# Nanobody design against electron transfer flavoprotein subunit beta

The target is bacterial electron transfer flavoprotein subunit beta.

Target sequence: MKIAVCIKQVPDSETRIKMSGPTTELDQTGFTRVLNPYDAYAVEEAVKIKEAGGDVEIVAVTIGPETVKETLKKDCLAVGCDRALLIDDPALQGADEAAIATVLAAVLQKDSFDLILCGIKSIDDDSGQVGIMVAEKLGLPHVSTITHLELGDGTLTAHREIEGGKEIVTASLPALLTCQKGLNEPRLPSLPNIMKANMKPIETMTCADLGLEVPAAKTKIKMYHPPAARGACKLVENDDPAAAARELARLLNEEAKVI

Starting nanobody: QVQLQESGGGLVQAGGSLRLSCAVSGITFSELLLYWYRQAPGKQRELVAIIDPGGETGYADSAKGRFTISRDNTKNTVYLQMDNLKPEDTAVYYCNARRDYRDYWGQGTQVTVSS

Folding the sequences together gives this model.
Amino acid sequence: MKIAVCIKQVPDSETRIKMSGPTTELDQTGFTRVLNPYDAYAVEEAVKIKEAGGDVEIVAVTIGPETVKETLKKDCLAVGCDRALLIDDPALQGADEAAIATVLAAVLQKDSFDLILCGIKSIDDDSGQVGIMVAEKLGLPHVSTITHLELGDGTLTAHREIEGGKEIVTASLPALLTCQKGLNEPRLPSLPNIMKANMKPIETMTCADLGLEVPAAKTKIKMYHPPAARGACKLVENDDPAAAARELARLLNEEAKVI
Amino acid sequence: QVQLQESGGGLVQAGGSLRLSCAVSGITFSELLLYWYRQAPGKQRELVAIIDPGGETGYADSAKGRFTISRDNTKNTVYLQMDNLKPEDTAVYYCNARRDYRDYWGQGTQVTVSS
Repeated sequence: MKIAVCIKQVPDSETRIKMSGPTTELDQTGFTRVLNPYDAYAVEEAVKIKEAGGDVEIVAVTIGPETVKETLKKDCLAVGCDRALLIDDPALQGADEAAIATVLAAVLQKDSFDLILCGIKSIDDDSGQVGIMVAEKLGLPHVSTITHLELGDGTLTAHREIEGGKEIVTASLPALLTCQKGLNEPRLPSLPNIMKANMKPIETMTCADLGLEVPAAKTKIKMYHPPAARGACKLVENDDPAAAARELARLLNEEAKVI
Repeated sequence: QVQLQESGGGLVQAGGSLRLSCAVSGITFSELLLYWYRQAPGKQRELVAIIDPGGETGYADSAKGRFTISRDNTKNTVYLQMDNLKPEDTAVYYCNARRDYRDYWGQGTQVTVSS
């Protein structure tokens, strides 16, 4: 059995942001980058499957710069993944979710995976659609938000959270699953496994190595919008114009103090 | 917030010793997984030593028998004792602390070993 675990490194929400230089250049001194917390459940589930027995190979897969190799070593290989694939291509900087899903699908198609595990979303990403898009591009069945997984011979049974309860789903392998909090308890790696992780292979690829041209992003980077709350105007309803003017002045004074 | 401050680097002759220190603040020290890394000019950063919350240690082959990592939970400090230093040990040495998938890095301290 071969399992892929798709992971993402994200800025820690506690990272201080410093500006170095006159405008929008970030001072990256002291930036902390972390595994996306939902991806930890995917890694642990893969390792639990391998520990339950059989011939299981776990491949961690991610897109990012060379610096992401530390996350691959510490959070994937040291936990129990056997090898890693890193797609490091400058053309993917600022890529949208559709472009990311295209690249991940291409990487995963180069090999025969029986199971693909992802977190349900990333903490820096509002939509959480990449895993589902990857399944669609691969033509695979997918089960989202799993909180329990059992493997059979060429099949799986998963529990997923739904409004008002749980849903039990069966699917054939190969399949893609998105992992929810509560699926397992992600482990701390042991010292022997941390030391072994330095010897586990990480293969680096580009989009060209996958035979891809990165799709032209729909490239209007939206500049900062001033808060669009500027479109909201308070209506002051009053038959007495002087009372309406006093009420408006009072509201403006109160809002200015909040800022 | 979390701060890591390395000290104890400098210039030393081959065969000499140095003790690096890393003071950690802004986080519960006793729960940290603590690392020393080094990066020589033109080379990739490499792991030198690790110590877990329980005091168990690991060493890269290049460090075994010459370097000793230790921690003092009362001073919130991790140490690297480096003995029998060689010119190839010349590098910037970085302290790294880890808890809950978060990595915190120091600024590094230069170690230069002259022949």

All structures and binding changes described here are computed predictions, not laboratory measurements.

## CDR3 and the target's Lys74 and Asp75

Step 1, T57E/R98W (numbered sequentially along the chain), is predicted to be beneficial and becomes the reference, the best design so far, on which further mutations are made. In CDR3, Arg98 forms a salt bridge with target Asp75 but also brings a positive charge close to target Lys74. Trp98 hydrogen-bonds to Asp75, stays against Lys74 and reaches target Leu188 and Pro189. Relief of charge repulsion is a plausible reason, since CDR2 position 57 only grazes target Leu191 before and after, but the two mutations are not tested separately.

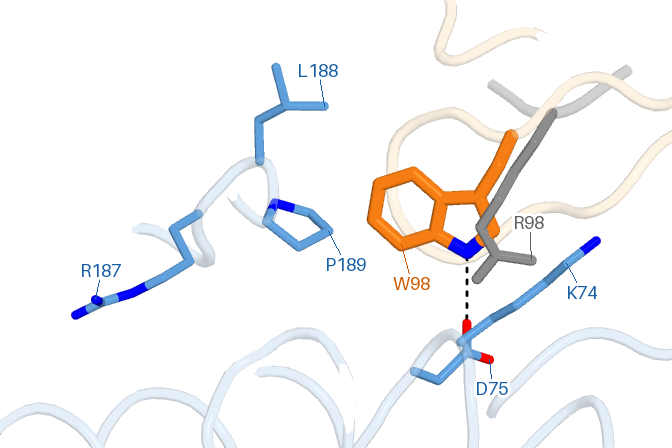
R98W beside target Lys74, Asp75, Leu188 and Pro189, with the old side chain in gray, the new one in orange and target residues in blue. Dashes in these pictures mark polar contacts in a single prediction; only those that persist from model to model count as bonds in the text.

Step 2, W98Y/D103Q, is predicted to be beneficial, and both mutations are carried forward. Tyr98 retains the hydrogen bond to target Asp75 and lies against both it and Lys74, although it gives up Leu188 and Pro189. Gln103 replaces the aspartate's salt bridge to Lys74 with a hydrogen bond and close packing. Neutral partners therefore seem sufficient for this lysine, though the binder also shifts and neither mutation can take sole credit.

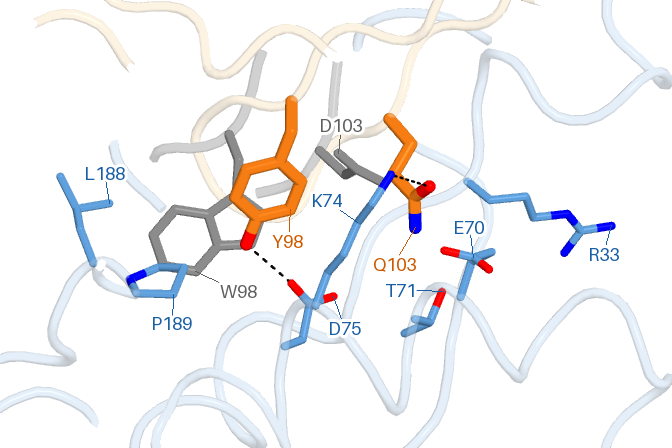
W98Y/D103Q with target Glu70, Lys74 and Asp75.

## CDR2, CDR3 and their nonpolar contacts

Step 3 makes I50F/Y59L in CDR2, a pair predicted to be strongly deleterious. Phe50 meets target Leu191 and Ile194 just as Ile50 does, and position 59 has only glancing contact with target Met195 either way. Framework Leu47, however, loses its contact with Met195. The bulkier ring may disturb the fit against this nonpolar helix, but the contacts hardly explain so large an effect.

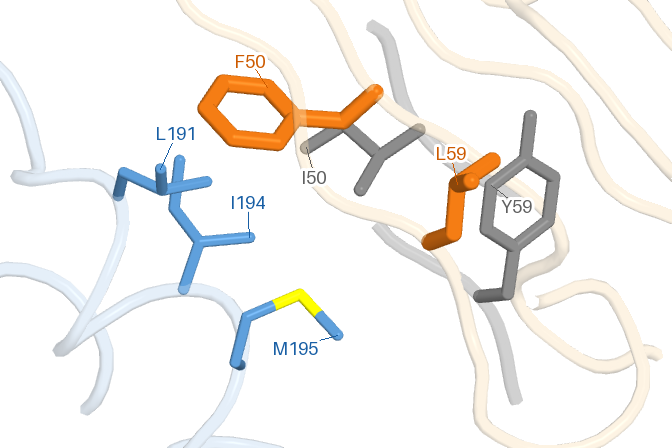
I50F/Y59L with target Leu191, Ile194 and Met195.

In step 4, the CDR3 mutation Y101P is predicted to be strongly deleterious. Tyr101 rests against target Leu35, Ala40 and Asp75, whereas the proline variant cannot be placed reliably on the target. Proline removes the aromatic ring and also restricts the backbone, so lost packing, a distorted loop or both could be responsible.

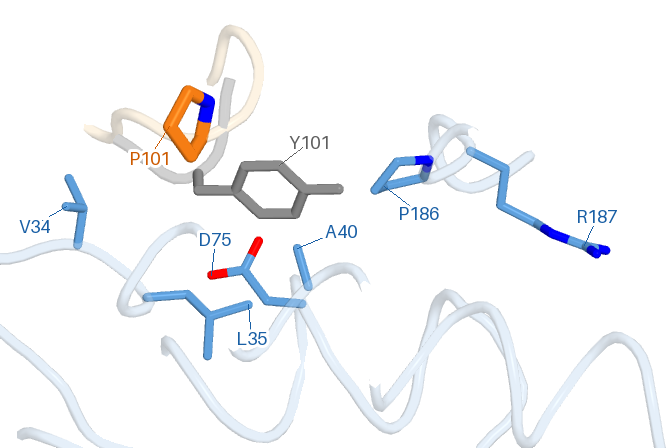
Y101P with target Leu35, Ala40 and Asp75.

Step 5 combines G58M/Y98N and is predicted to be strongly deleterious. In CDR2, Met58 reaches target Leu191, Pro192 and Met195, where glycine offers almost nothing. The short Asn98 loses the tyrosine's hydrogen bond and scarcely reaches target Lys74 and Asp75, and the binder moves. Extra nonpolar contact in CDR2 apparently cannot make up for that loss, although Met58 may carry a cost of its own.

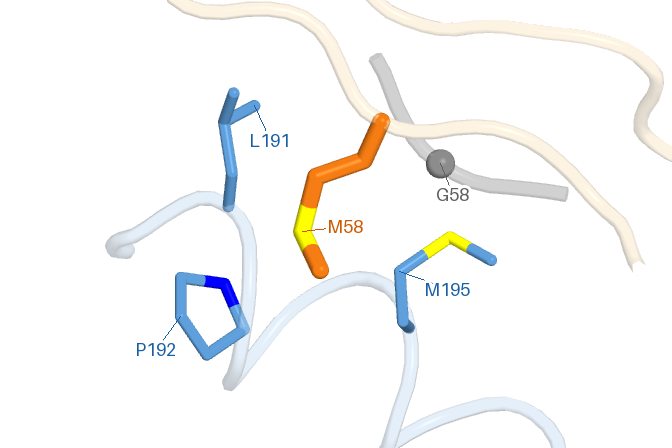
G58M with target Leu191, Pro192 and Met195.

G58S/Y101G, in step 6, is also predicted to be strongly deleterious. Ser58 gains contact with target Leu191 and Met195. Gly101 makes a backbone hydrogen bond to the backbone of target Leu35 but has no side chain to fill the tyrosine's space. As the binder shifts, its Tyr37 and Arg102 stop packing against target Glu70 and Asp12, respectively. The missing ring is the likelier cause, given step 4.

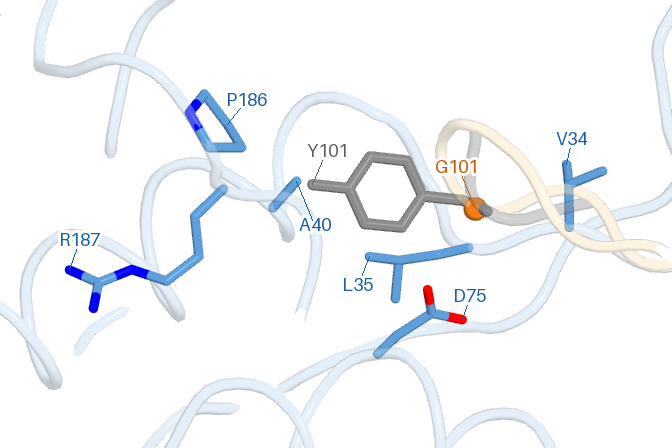
Y101G with target Val34, Leu35, Ala40 and Asp75.

Step 7 introduces E56N/Y101L, which is predicted to be deleterious. Leu101 only skims the target surface around Leu35, Ala40 and Asp75, and Asn56 in CDR2 largely gives up the glutamate's contact with target Leu191. Either loss could matter. Leucine's loose fit suggests that position 101 needs reach and shape as well as hydrophobicity.

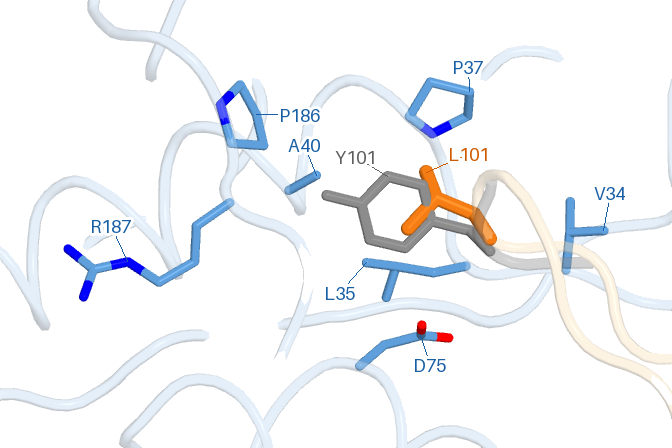
Y101L with target Val34, Leu35, Pro37, Ala40 and Asp75.

## The polar contacts at target Glu70, Lys74 and Asp12

Step 8, D52I/Q103W, is predicted to be neutral, so the step 2 design remains the reference. Position 52 stays at the fringe of target Leu191. Trp103 lies against target Glu70 and Lys74 but lacks the glutamine's hydrogen bond to the lysine. The binder shifts, separating its Tyr37 from Glu70 and its Leu33 from target Ile194. The gains and losses seem to cancel.

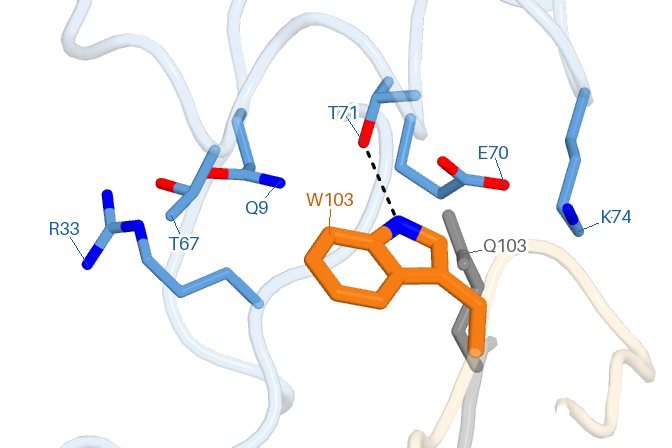
Q103W with target Glu70, Thr71 and Lys74.

In step 9, N96E/R102N is predicted to be deleterious. Glu96 turns a hydrogen bond with target Lys74 into a salt bridge, while Asn102 keeps contact with target Val34 but loses the arginine's salt bridge to target Asp12. In the shifted complex, binder Tyr101 and Gln103 gain hydrogen bonds to the target backbone, and Gln103 loses its bond to Lys74. The Asp12 pairing may be worth more than these gains, or a charge at 96 may upset the arrangement around Lys74.

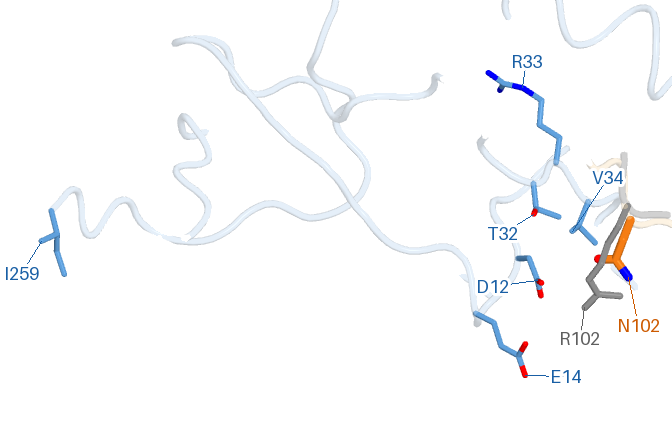
R102N with target Asp12, Glu14 and Val34.

Step 10 makes Y98G/R102L and is predicted to be strongly deleterious. No dependable model of the complex emerges, so only the old contacts can guide us. Glycine cannot supply the ring and hydroxyl that Tyr98 presents to target Lys74 and Asp75, and leucine cannot form a salt bridge with target Asp12. The share of each loss is unknown.

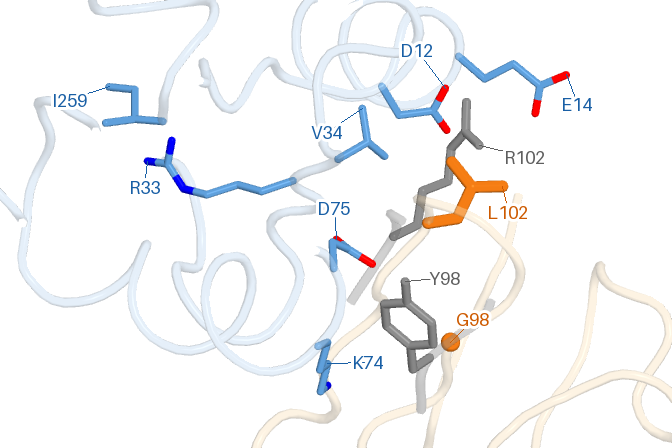
Y98G/R102L with target Asp12, Val34, Lys74 and Asp75.

## CDR1 and target Ile194

Step 11 makes Y35F and is predicted to be beneficial, giving a new reference. Binder Tyr35 lies against target Lys74; Phe35 keeps that contact and adds target Ile194, which binder Leu33 releases. Binder Ile50, Asp52 and Tyr98 also gain contact with target Met195, Leu191 and Pro189, respectively. As the mutation comes alone, the gain traces to removing the hydroxyl. A wholly nonpolar ring probably sits better between the isoleucine and the hydrocarbon part of the lysine.

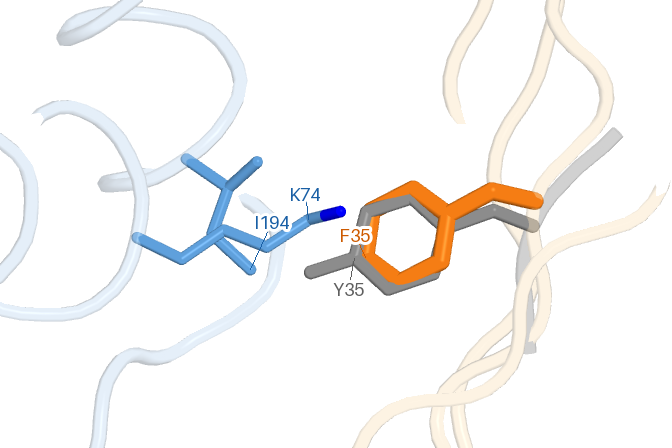
Y35F with target Lys74 and Ile194.

## The CDR3 loop and its neighbors

Y101M, in step 12, is predicted to be neutral, and the reference keeps its tyrosine. By now Tyr101 also touches target Leu188 and hydrogen-bonds to the backbone of target Arg187. Met101 loses these interactions but preserves the packing against target Leu35, Ala40 and Asp75. This suggests that filling that space is the main job at 101, and that a long, flexible side chain can do it without a ring.

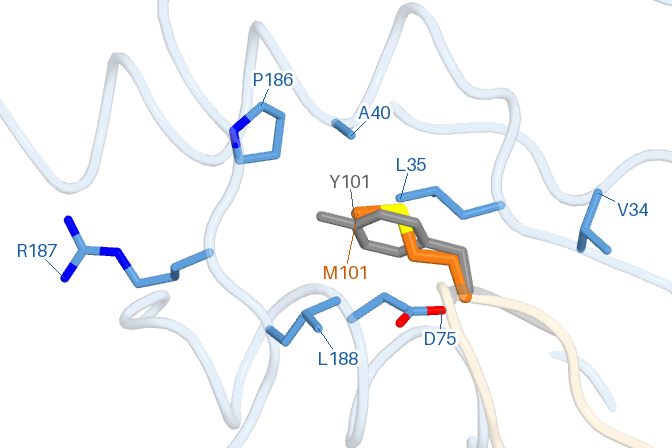
Y101M with target Leu35, Ala40, Asp75, Arg187 and Leu188.

Step 13, Y98R/Y104Q, is predicted to be strongly deleterious. In the reference, Tyr98 engages target Lys74, Asp75 and Pro189, and Tyr104 leans on target Thr32; the variant's placement is too uncertain to read contacts from. Arginine could bring back the repulsion with Lys74. Yet the starting design docks with Arg98, so the loss of Tyr104 or the changed surroundings probably contribute too.

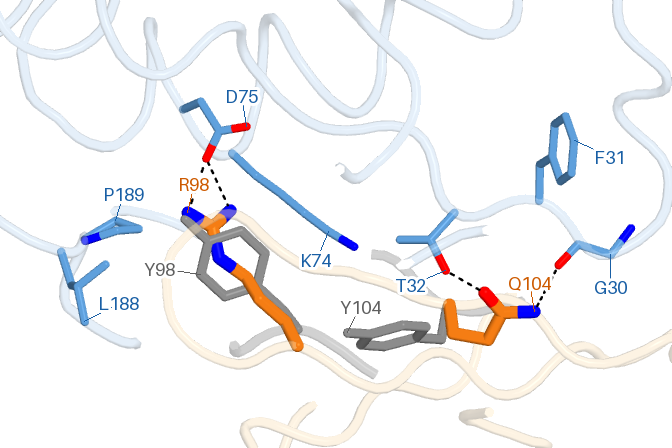
Y98R/Y104Q with target Thr32, Lys74, Asp75 and Pro189.

In step 14, D52Y/R102I is predicted to be strongly deleterious. Here too, no trustworthy binding geometry is found. Isoleucine cannot reproduce the salt bridge from Arg102 to target Asp12, and tyrosine adds bulk where Asp52 meets target Leu191. Steps 9 and 10 also point toward a need for Arg102, though it is never mutated alone.

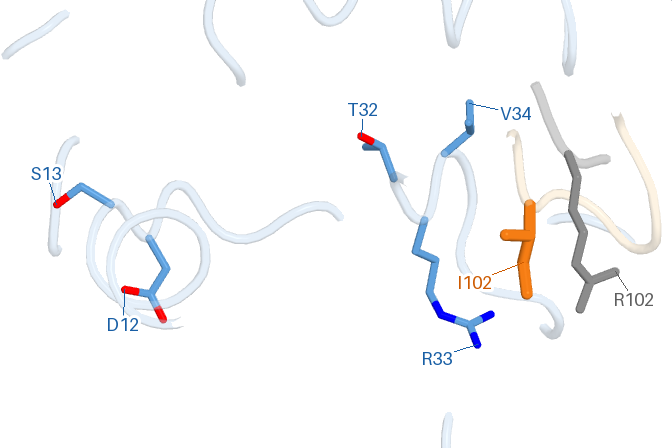
R102I with target Asp12, Ser13 and Val34.

Step 15 pairs F35Y/Y101L and is predicted to be strongly deleterious. With its hydroxyl restored, binder residue 35 loses target Ile194, while Ile50 and Asp52 let go of target Met195 and Leu191, respectively. Leu101 touches target Pro37 and Ala40 but misses Leu35, Asp75 and Leu188, and lacks the bond to Arg187. In light of steps 7 and 11, both mutations probably cost something.

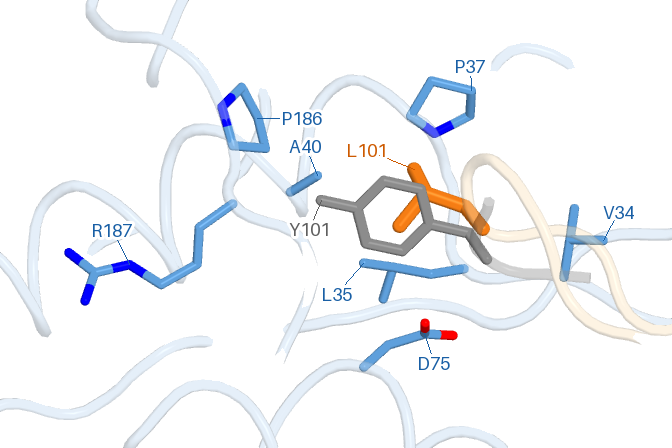
Y101L with target Leu35, Pro37, Ala40 and Asp75.

Step 16, D52N/Y101D, is predicted to be strongly deleterious. The variant has no reliable modelled position on the target. Asp101 would put a short, negatively charged side chain into a partly nonpolar site beside target Asp75, which is itself negative. That seems more disruptive than swapping Asp52 for its amide next to target Leu191, but the effects are not separated.

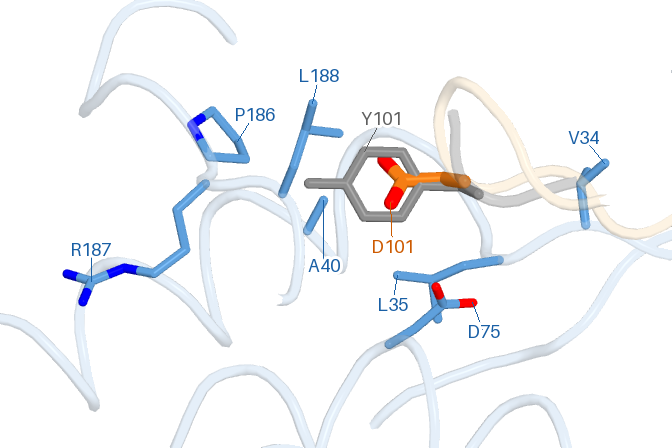
Y101D with target Leu35, Ala40, Asp75 and Leu188.

## The whole interface

The best design is the reference from step 11. It carries Y35F/T57E/R98Y/D103Q relative to the start, a combination predicted to be strongly beneficial, and its interface is modelled with confidence.

Final nanobody: QVQLQESGGGLVQAGGSLRLSCAVSGITFSELLLFWYRQAPGKQRELVAIIDPGGEEGYADSAKGRFTISRDNTKNTVYLQMDNLKPEDTAVYYCNAYRDYRQYWGQGTQVTVSS

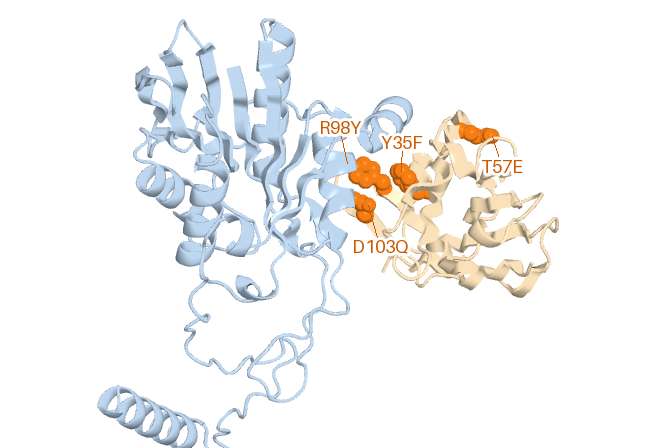
The final complex, with the target in pale blue, the binder in pale orange and the side chains that differ from the start as orange spheres.

The predictions favor surrounding target Lys74 with uncharged side chains. Binder Phe35 and Tyr98 supply rings to lie against it, while Tyr37, Asn96 and Gln103 supply hydrogen bonds. Position 98 does best with an aromatic residue that also hydrogen-bonds to target Asp75.

Further along CDR3, the predictions favor a long, uncharged side chain at 101, tyrosine or methionine, that reaches target Leu35, Ala40 and Asp75. They also favor keeping Arg102 opposite target Asp12, though that evidence comes from paired mutations.

The target's nonpolar Leu191, Ile194 and Met195 are covered mainly by binder Phe35, Leu47 and Ile50, with phenylalanine preferred over tyrosine at 35. The framework also provides hydrogen bonds, from Tyr37 to target Glu70 and from Gln44 to target Glu66.

The clearest choice to avoid is proline at 101. With the caution due to paired mutations, the predictions also disfavor glycine, leucine or aspartate at 101, small or positive residues at 98, I50F/Y59L, and added CDR2 contact that comes at the expense of CDR3 packing.